# Reading the interface of a minibinder for a DUF177 protein

The starting design is a 68-residue helical minibinder set against a bacterial DUF177 domain-containing protein. All structures and binding effects here are computed from models, not measured.

Target: MLSLANIDISEIAEKEIAISGQIDPEEKQVALLLRDVNLLIQKPIDFHVELEGMGHGRIELSGWLRAEIQLECCHCLSLFDYPVEKDFIVDYLPAIKGNDEPGSLEITTDDIYVNNYTGNTLNILEEYCAQLVLAVPMMPRCHEECKGLCSQCGQNLNIKKCSCVSPQILEGEGKFSAISYRLSADS

Starting design: QEPEDIEEAPIEAFFERLFRFFKALRKNNNDKLAIRRFKRLLIAFAEQNGIPPEEFREFFEEMLEEIR

Computed backbone of the complex, before any changes:
Amino acid sequence: MLSLANIDISEIAEKEIAISGQIDPEEKQVALLLRDVNLLIQKPIDFHVELEGMGHGRIELSGWLRAEIQLECCHCLSLFDYPVEKDFIVDYLPAIKGNDEPGSLEITTDDIYVNNYTGNTLNILEEYCAQLVLAVPMMPRCHEECKGLCSQCGQNLNIKKCSCVSPQILEGEGKFSAISYRLSADS
Amino acid sequence: QEPEDIEEAPIEAFFERLFRFFKALRKNNNDKLAIRRFKRLLIAFAEQNGIPPEEFREFFEEMLEEIR
Repeated sequence: MLSLANIDISEIAEKEIAISGQIDPEEKQVALLLRDVNLLIQKPIDFHVELEGMGHGRIELSGWLRAEIQLECCHCLSLFDYPVEKDFIVDYLPAIKGNDEPGSLEITTDDIYVNNYTGNTLNILEEYCAQLVLAVPMMPRCHEECKGLCSQCGQNLNIKKCSCVSPQILEGEGKFSAISYRLSADS
Repeated sequence: QEPEDIEEAPIEAFFERLFRFFKALRKNNNDKLAIRRFKRLLIAFAEQNGIPPEEFREFFEEMLEEIR
């Protein structure tokens, strides 16, 4: 487990490697990564990973994870536990000098998630983090029929009705003209 | 609090997390590698949610400008 960020690729070239266990969210490297991506996970993350050399430096990762992410409901702002179970397959290919596509949004719908690597080690902890980030819904809801907050007084309407005139609930939609919000908030 | 502000806050939090992950990738990878991994993350997310990947083009291009 401690070597997930630093797996020696020479061992993979000779044989398959299978690792099972738990990722401790309080372990130093893991805690830093989870904080960096603003994920709240307090329970151990169960995982299994198999790494197989496929020739010419190509390495196939087959893995799964089970986690529980604590999220804030986008309607009522209550914290809730969100269970995650994901299976994934990722290919690791050696980076090739000059393989540079920095501005292209060319649509290649690849069914396989592919990572490049350099040097003599793999950092598969980054892939587990990517899978956790992908698992967070854009509009987390504590449950489907969440009533949200009163827009005037902030009352959680799941708990109690308020006396405000015409309280309203808000639902986010998957609109993406909002990508520019991200950059103005970050500058 | 205005209703539009509440609706926009979850979207902003989501994209903030994506941007934070990109910055985390840059800590252990050269910029070209981090950009490539992040681009594939955006495409995976788009497919997962039934969103055309081109909806993320401006976000991706703005991120590239911040590196420069």

The binder's first helix lays Arg17 and Phe21 against target Val37, and Phe14 against target Met138. Its second helix brings Arg37 to target Glu126 and Leu41 to target Leu134. Its third touches the target around Pro102 and Leu105.

Each mutant carries substitutions in the binder and is compared with the parent, the best design so far.

## 1. I6F

What does I6F do to binding?

Result: Predicted binding is unaltered, and the parent stays. Ile6, in the binder's opening loop, only grazes target Cys74. The larger phenylalanine finds no lasting partner.

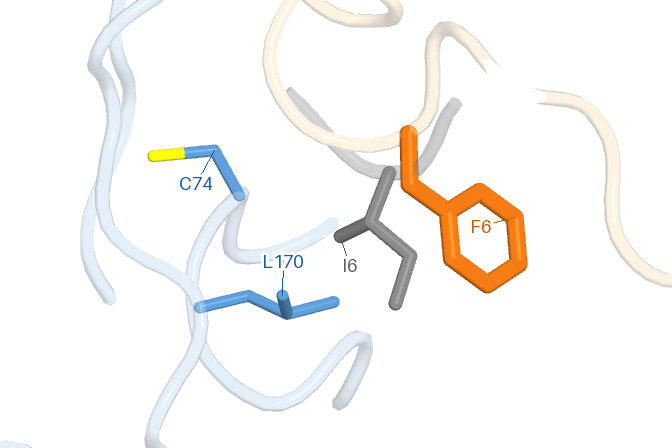
I6F near target Cys74 and Leu170, with the old side chain gray, the new one orange and target residues blue. Only one of the repeated predictions is pictured each time, with dashes for its possible hydrogen bonds; the discussion ignores those that don't recur across predictions.

## 2. A24S/E55D

Would A24S/E55D be worth adopting?

Result: Not especially; predicted binding barely changes, so the parent stands. In the first helix, Ser24 rests on target Asp36, which alanine only brushed. In the third, shortening Glu55 to aspartate removes a marginal contact with target Phe176.

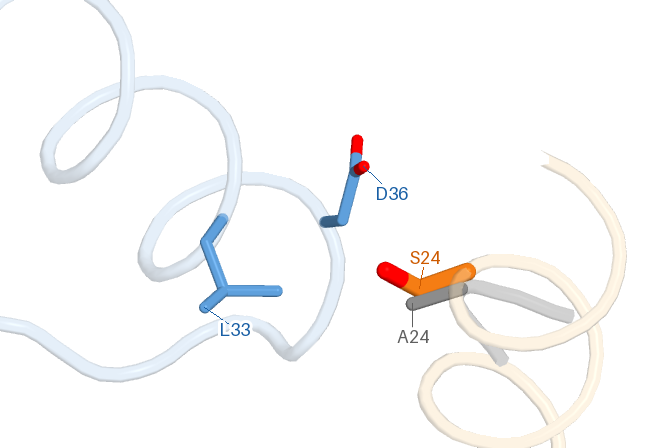
A24S beside target Leu33 and Asp36.

## 3. K39R/I43F

Is K39R/I43F a gain or a loss?

Result: A predicted gain, and this mutant becomes the parent. The pose shifts, and second-helix position 39 trades a hydrogen bond to the backbone of target Ser104 for packing on Ile107. Ile43 had no stable partner, whereas Phe43 reaches target Ile107, Thr109 and Ile112. A large ring plausibly suits this mostly nonpolar patch, though neither substitution is tested alone.

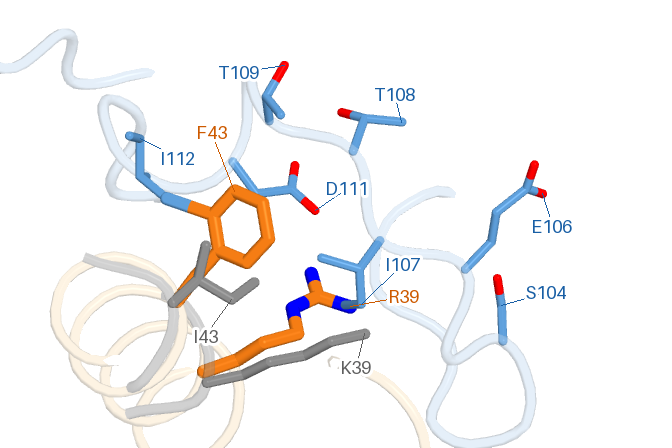
K39R/I43F with target Ser104, Ile107, Thr109 and Ile112.

## 4. R20N/L25I

R20N/L25I: keep or toss?

Result: Toss; modelled binding worsens. In the first helix, Asn20 keeps arginine's hydrogen bond to the backbone of target Asp36 but no longer covers Val37 and Asn38. Ile25 touches target Glu126, as leucine did. The pose shifts, and binder Arg17 loses its bond to target Asn38. Shortening residue 20 is the likelier cause.

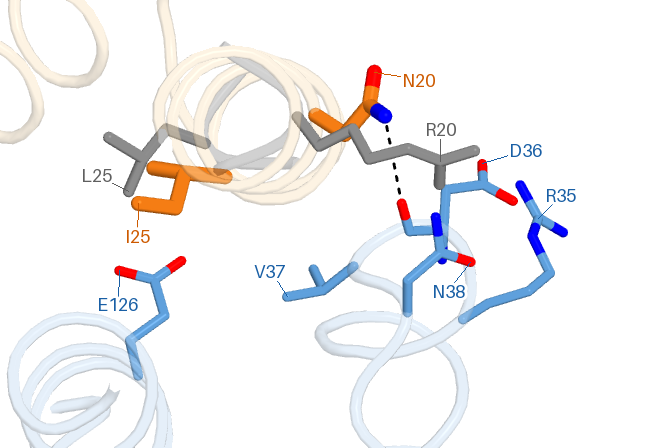
R20N/L25I with target Asp36, Val37, Asn38 and Glu126.

## 5. A44T

What is the likely effect of A44T?

Result: Likely no real change, so the parent stays. Threonine sits on target Leu134 just as alanine did, while neighbouring binder Arg40 loses its packing on target Ile112. This second-helix site seems to tolerate a little extra bulk.

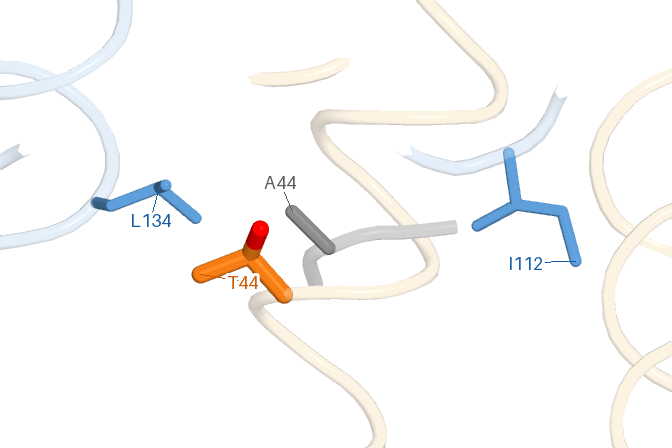
A44T with target Ile112 and Leu134.

## 6. F14L/R17I/K32L/L33R

Is binding preserved in F14L/R17I/K32L/L33R?

Result: No, predicted binding falls sharply, and the mutant is dropped. It cannot be placed reliably, so only the old contacts offer clues. Binder Arg17 bonded to the backbone of target Val37 and Asn38, which isoleucine's side chain cannot do. Binder Phe14 and Leu33 lay on target Met138 and Asn116 respectively, while Lys32 only skimmed target Asp100. Losing Arg17 is a plausible cause, but any of the four may contribute.

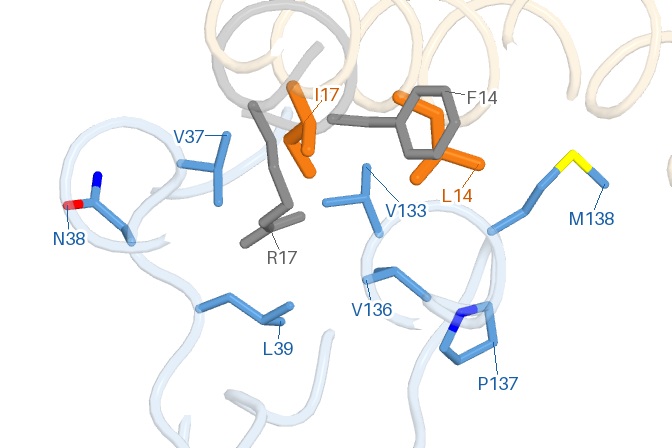
R17I and F14L with target Val37, Asn38, Leu39, Val133 and Met138.

## 7. R37H/R39K

How does R37H/R39K affect binding?

Result: Predicted binding is much the same, and the parent remains. Arg37 had a salt bridge to target Glu126 and a bond to the Asn116 backbone; histidine bonds to Asn115 instead. The restored Lys39 leaves target Ile107 for the backbone of Ser104 and Glu106 and the charge of Asp111. In the shifted pose, these new polar contacts may offset those lost.

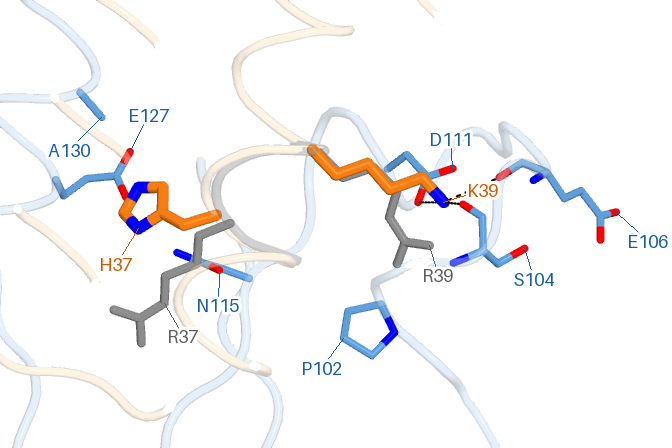
R37H/R39K with target Ser104, Glu106, Asp111 and Asn115.

## 8. L25F/R37K

Would L25F/R37K be worth keeping?

Result: No, predicted binding declines. Phe25 still lies against target Glu126. Lys37 keeps arginine's charge but loses its salt bridge and backbone bond, hardly reaching target Asn115 and Glu126. Unlike histidine, it forms no replacement bond. That may explain the loss, although the bulkier Phe25 could also drive the accompanying shift in pose.

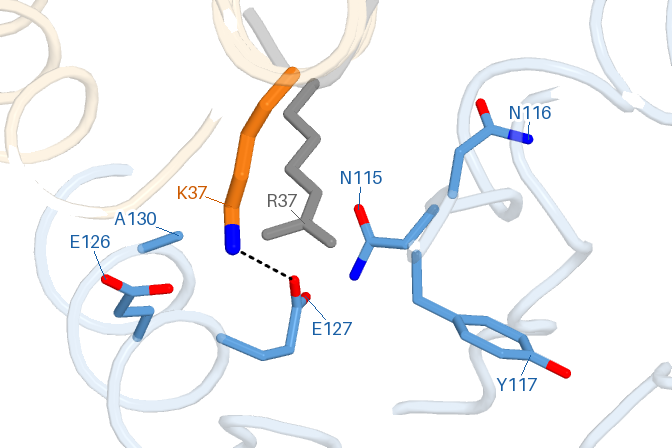
R37K with target Asn115, Asn116 and Glu126.

## 9. L25E/L33A/R36A/R40M

Is L25E/L33A/R36A/R40M a gain or a loss?

Result: A predicted loss, so the parent stays. Glu25 puts a negative charge beside target Glu126. Along the second helix, alanines at 33 and 36 give up contact with target Asn116. Met40 still touches target Ile112 and Tyr113 but lacks arginine's hydrogen bonds to Ile112 and Asn115 and its salt bridge to Glu127. Repulsion and lost contacts probably both count.

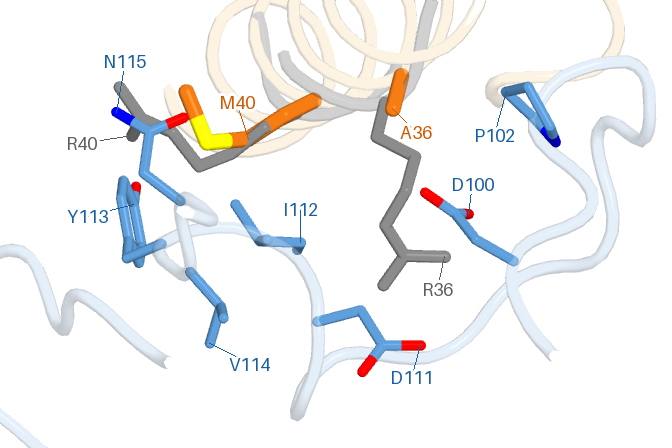
R40M and R36A with target Ile112, Tyr113, Val114 and Asn115.

## 10. K27L

K27L: keep or toss?

Result: Either; predicted binding is unaffected, and the parent is retained. Lys27, in the first helix, formed a salt bridge with target Asp36, while leucine has no regular partner. The bridge appears dispensable, perhaps because contacts elsewhere rearrange as the pose shifts.

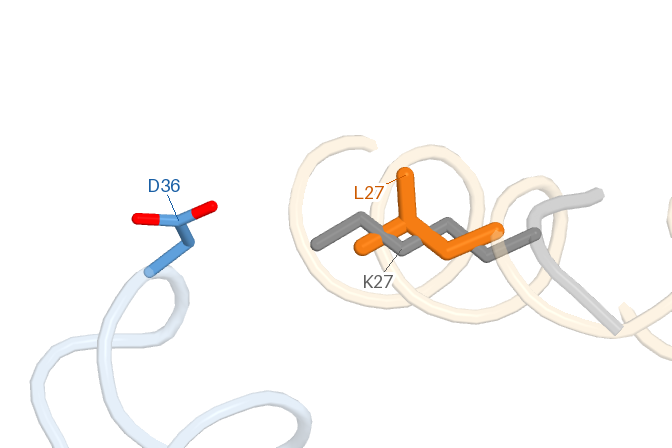
K27L beside target Asp36.

## 11. E7W/F14Y

What is E7W/F14Y likely to do?

Result: Likely very little, leaving the parent in place. Neither glutamate nor tryptophan at loop position 7 holds on to the target. Tyr14 keeps phenylalanine's contact with target Met138 and adds Pro137, so either ring seems acceptable.

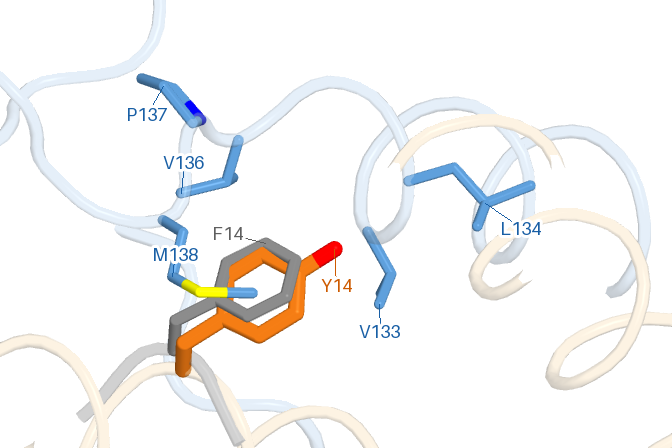
F14Y with target Pro137 and Met138.

## 12. E8D/P10L/N29G/R57K

Does E8D/P10L/N29G/R57K preserve binding?

Result: No, modelled binding is reduced, and the mutant is set aside. Position 8 stays out of contact, Leu10 inherits proline's target partners Cys74 and Met139, and position 57 still just brushes target Leu105. Gly29 loses asparagine's hydrogen bond to target Glu126 and may loosen the loop between the first two helices. It is the clearest suspect, though the pose also shifts.

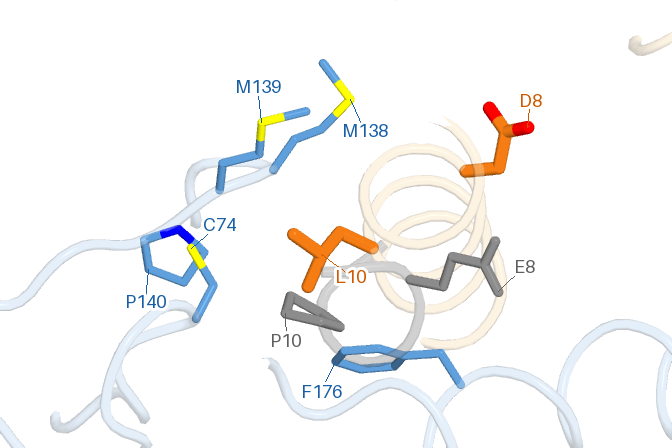
P10L and E8D with target Cys74, Met138 and Met139.

## 13. A9E/L25I/I35L/F60Y

What is the consequence of A9E/L25I/I35L/F60Y?

Result: Predicted binding is enhanced, and this becomes the parent. Position 9 remains free of the target, and Ile25 keeps leucine's contact with target Glu126. In a shifted pose, Leu35 reaches target Pro102, which isoleucine missed. Third-helix Tyr60 keeps phenylalanine's packing on target Leu105 and can use its hydroxyl to bond to the Pro102 backbone. These additions may explain the gain, but neither is isolated.

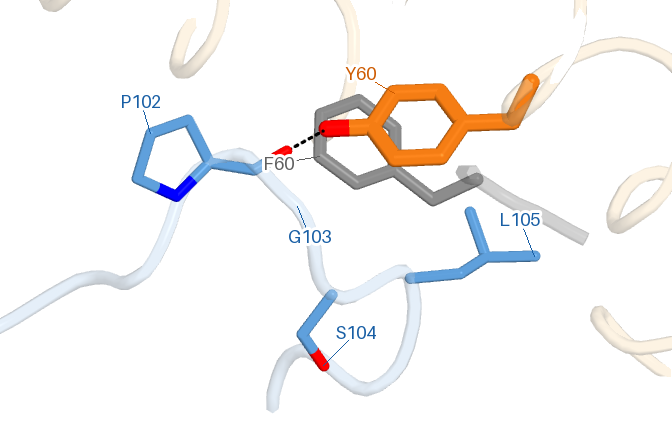
F60Y with target Pro102 and Leu105, the old binder laid onto the new pose.

## 14. E55V

Would E55V be worth adopting?

Result: Yes, predicted binding improves, making this the parent. Neither glutamate nor valine at this third-helix position stays in touch with the target, and binder Arg57 loses its contact with target Leu105. The contacts do not explain the gain.

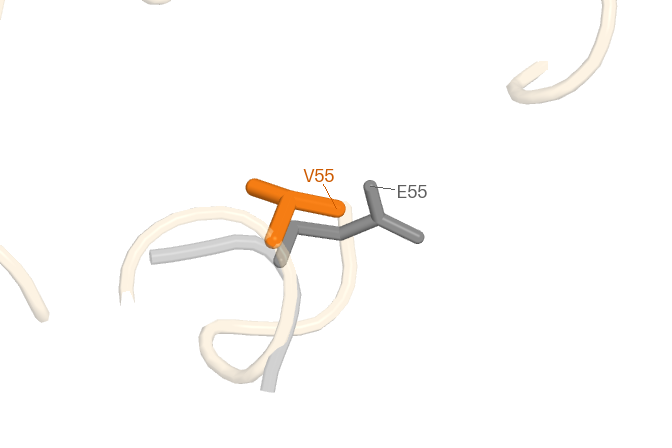
E55V, with no target residue close enough to be drawn.

## 15. R20Q/R37L/R39E/Q48R

Is R20Q/R37L/R39E/Q48R a gain or a loss?

Result: A large predicted loss, and the parent stands. Gln20 keeps target Val37 but lets go of Asp36 and Asn38. Leu37 cannot make arginine's bonds to target Glu126 and Asn116. Glu39 settles on target Ile107, which arginine only grazed. Arg48 forfeits glutamine's bond to the backbone of target Leu134 and brings positive charge near Lys86. The pose shifts, and the damage is probably shared.

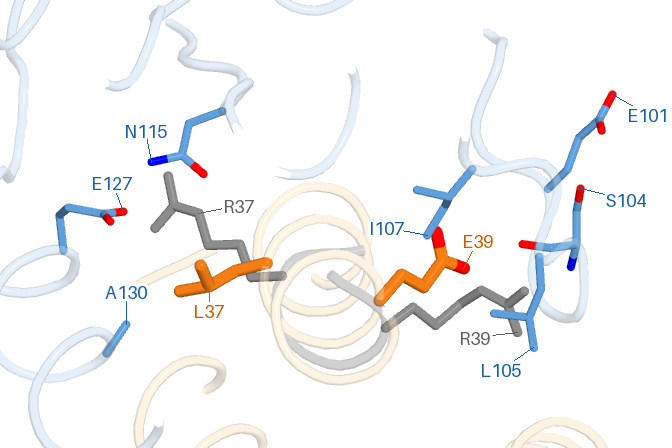
R39E and R37L with target Ile107, Asn115, Glu127 and Ala130.

## The final design

The best design is mutant 14, carrying A9E/L25I/I35L/K39R/I43F/E55V/F60Y. It is predicted to bind far better than the start, with a confidently modelled interface.

Final design: QEPEDIEEEPIEAFFERLFRFFKAIRKNNNDKLALRRFRRLLFAFAEQNGIPPEVFREFYEEMLEEIR

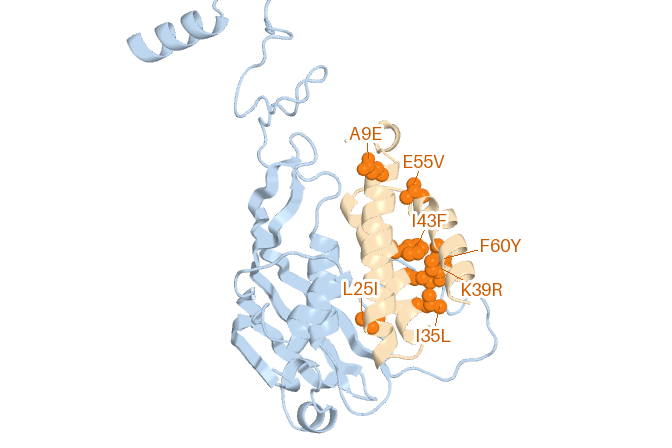
The final complex, with the target pale blue, the binder pale orange and side chains that differ from the start as orange spheres.

## What this target wants

The predictions favor long, hydrogen-bonding side chains at binder positions 17 and 20, where arginines cover the target around Val37 and Asn38. They also favor polar partners for the target's Asn115, Asn116, Glu126 and Glu127, supplied by binder Asn29, Arg36, Arg37 and Arg40. Histidine at 37 is tolerated, at least alongside Lys39.

Nonpolar packing complements these bonds: binder Phe21 meets target Val37 and Ala130, Phe14 and Leu41 meet target Leu134, and Phe43 meets target Ile107. Leu35 and Tyr60 belong to an improved mutant, and Val55 helps for reasons unseen.

The models argue against shortening residue 20, stripping the second helix of its polar contacts, or placing like charges together, as with binder Glu25 by target Glu126 or binder Arg48 by target Lys86. These warnings come from combined substitutions, so each remains an inference.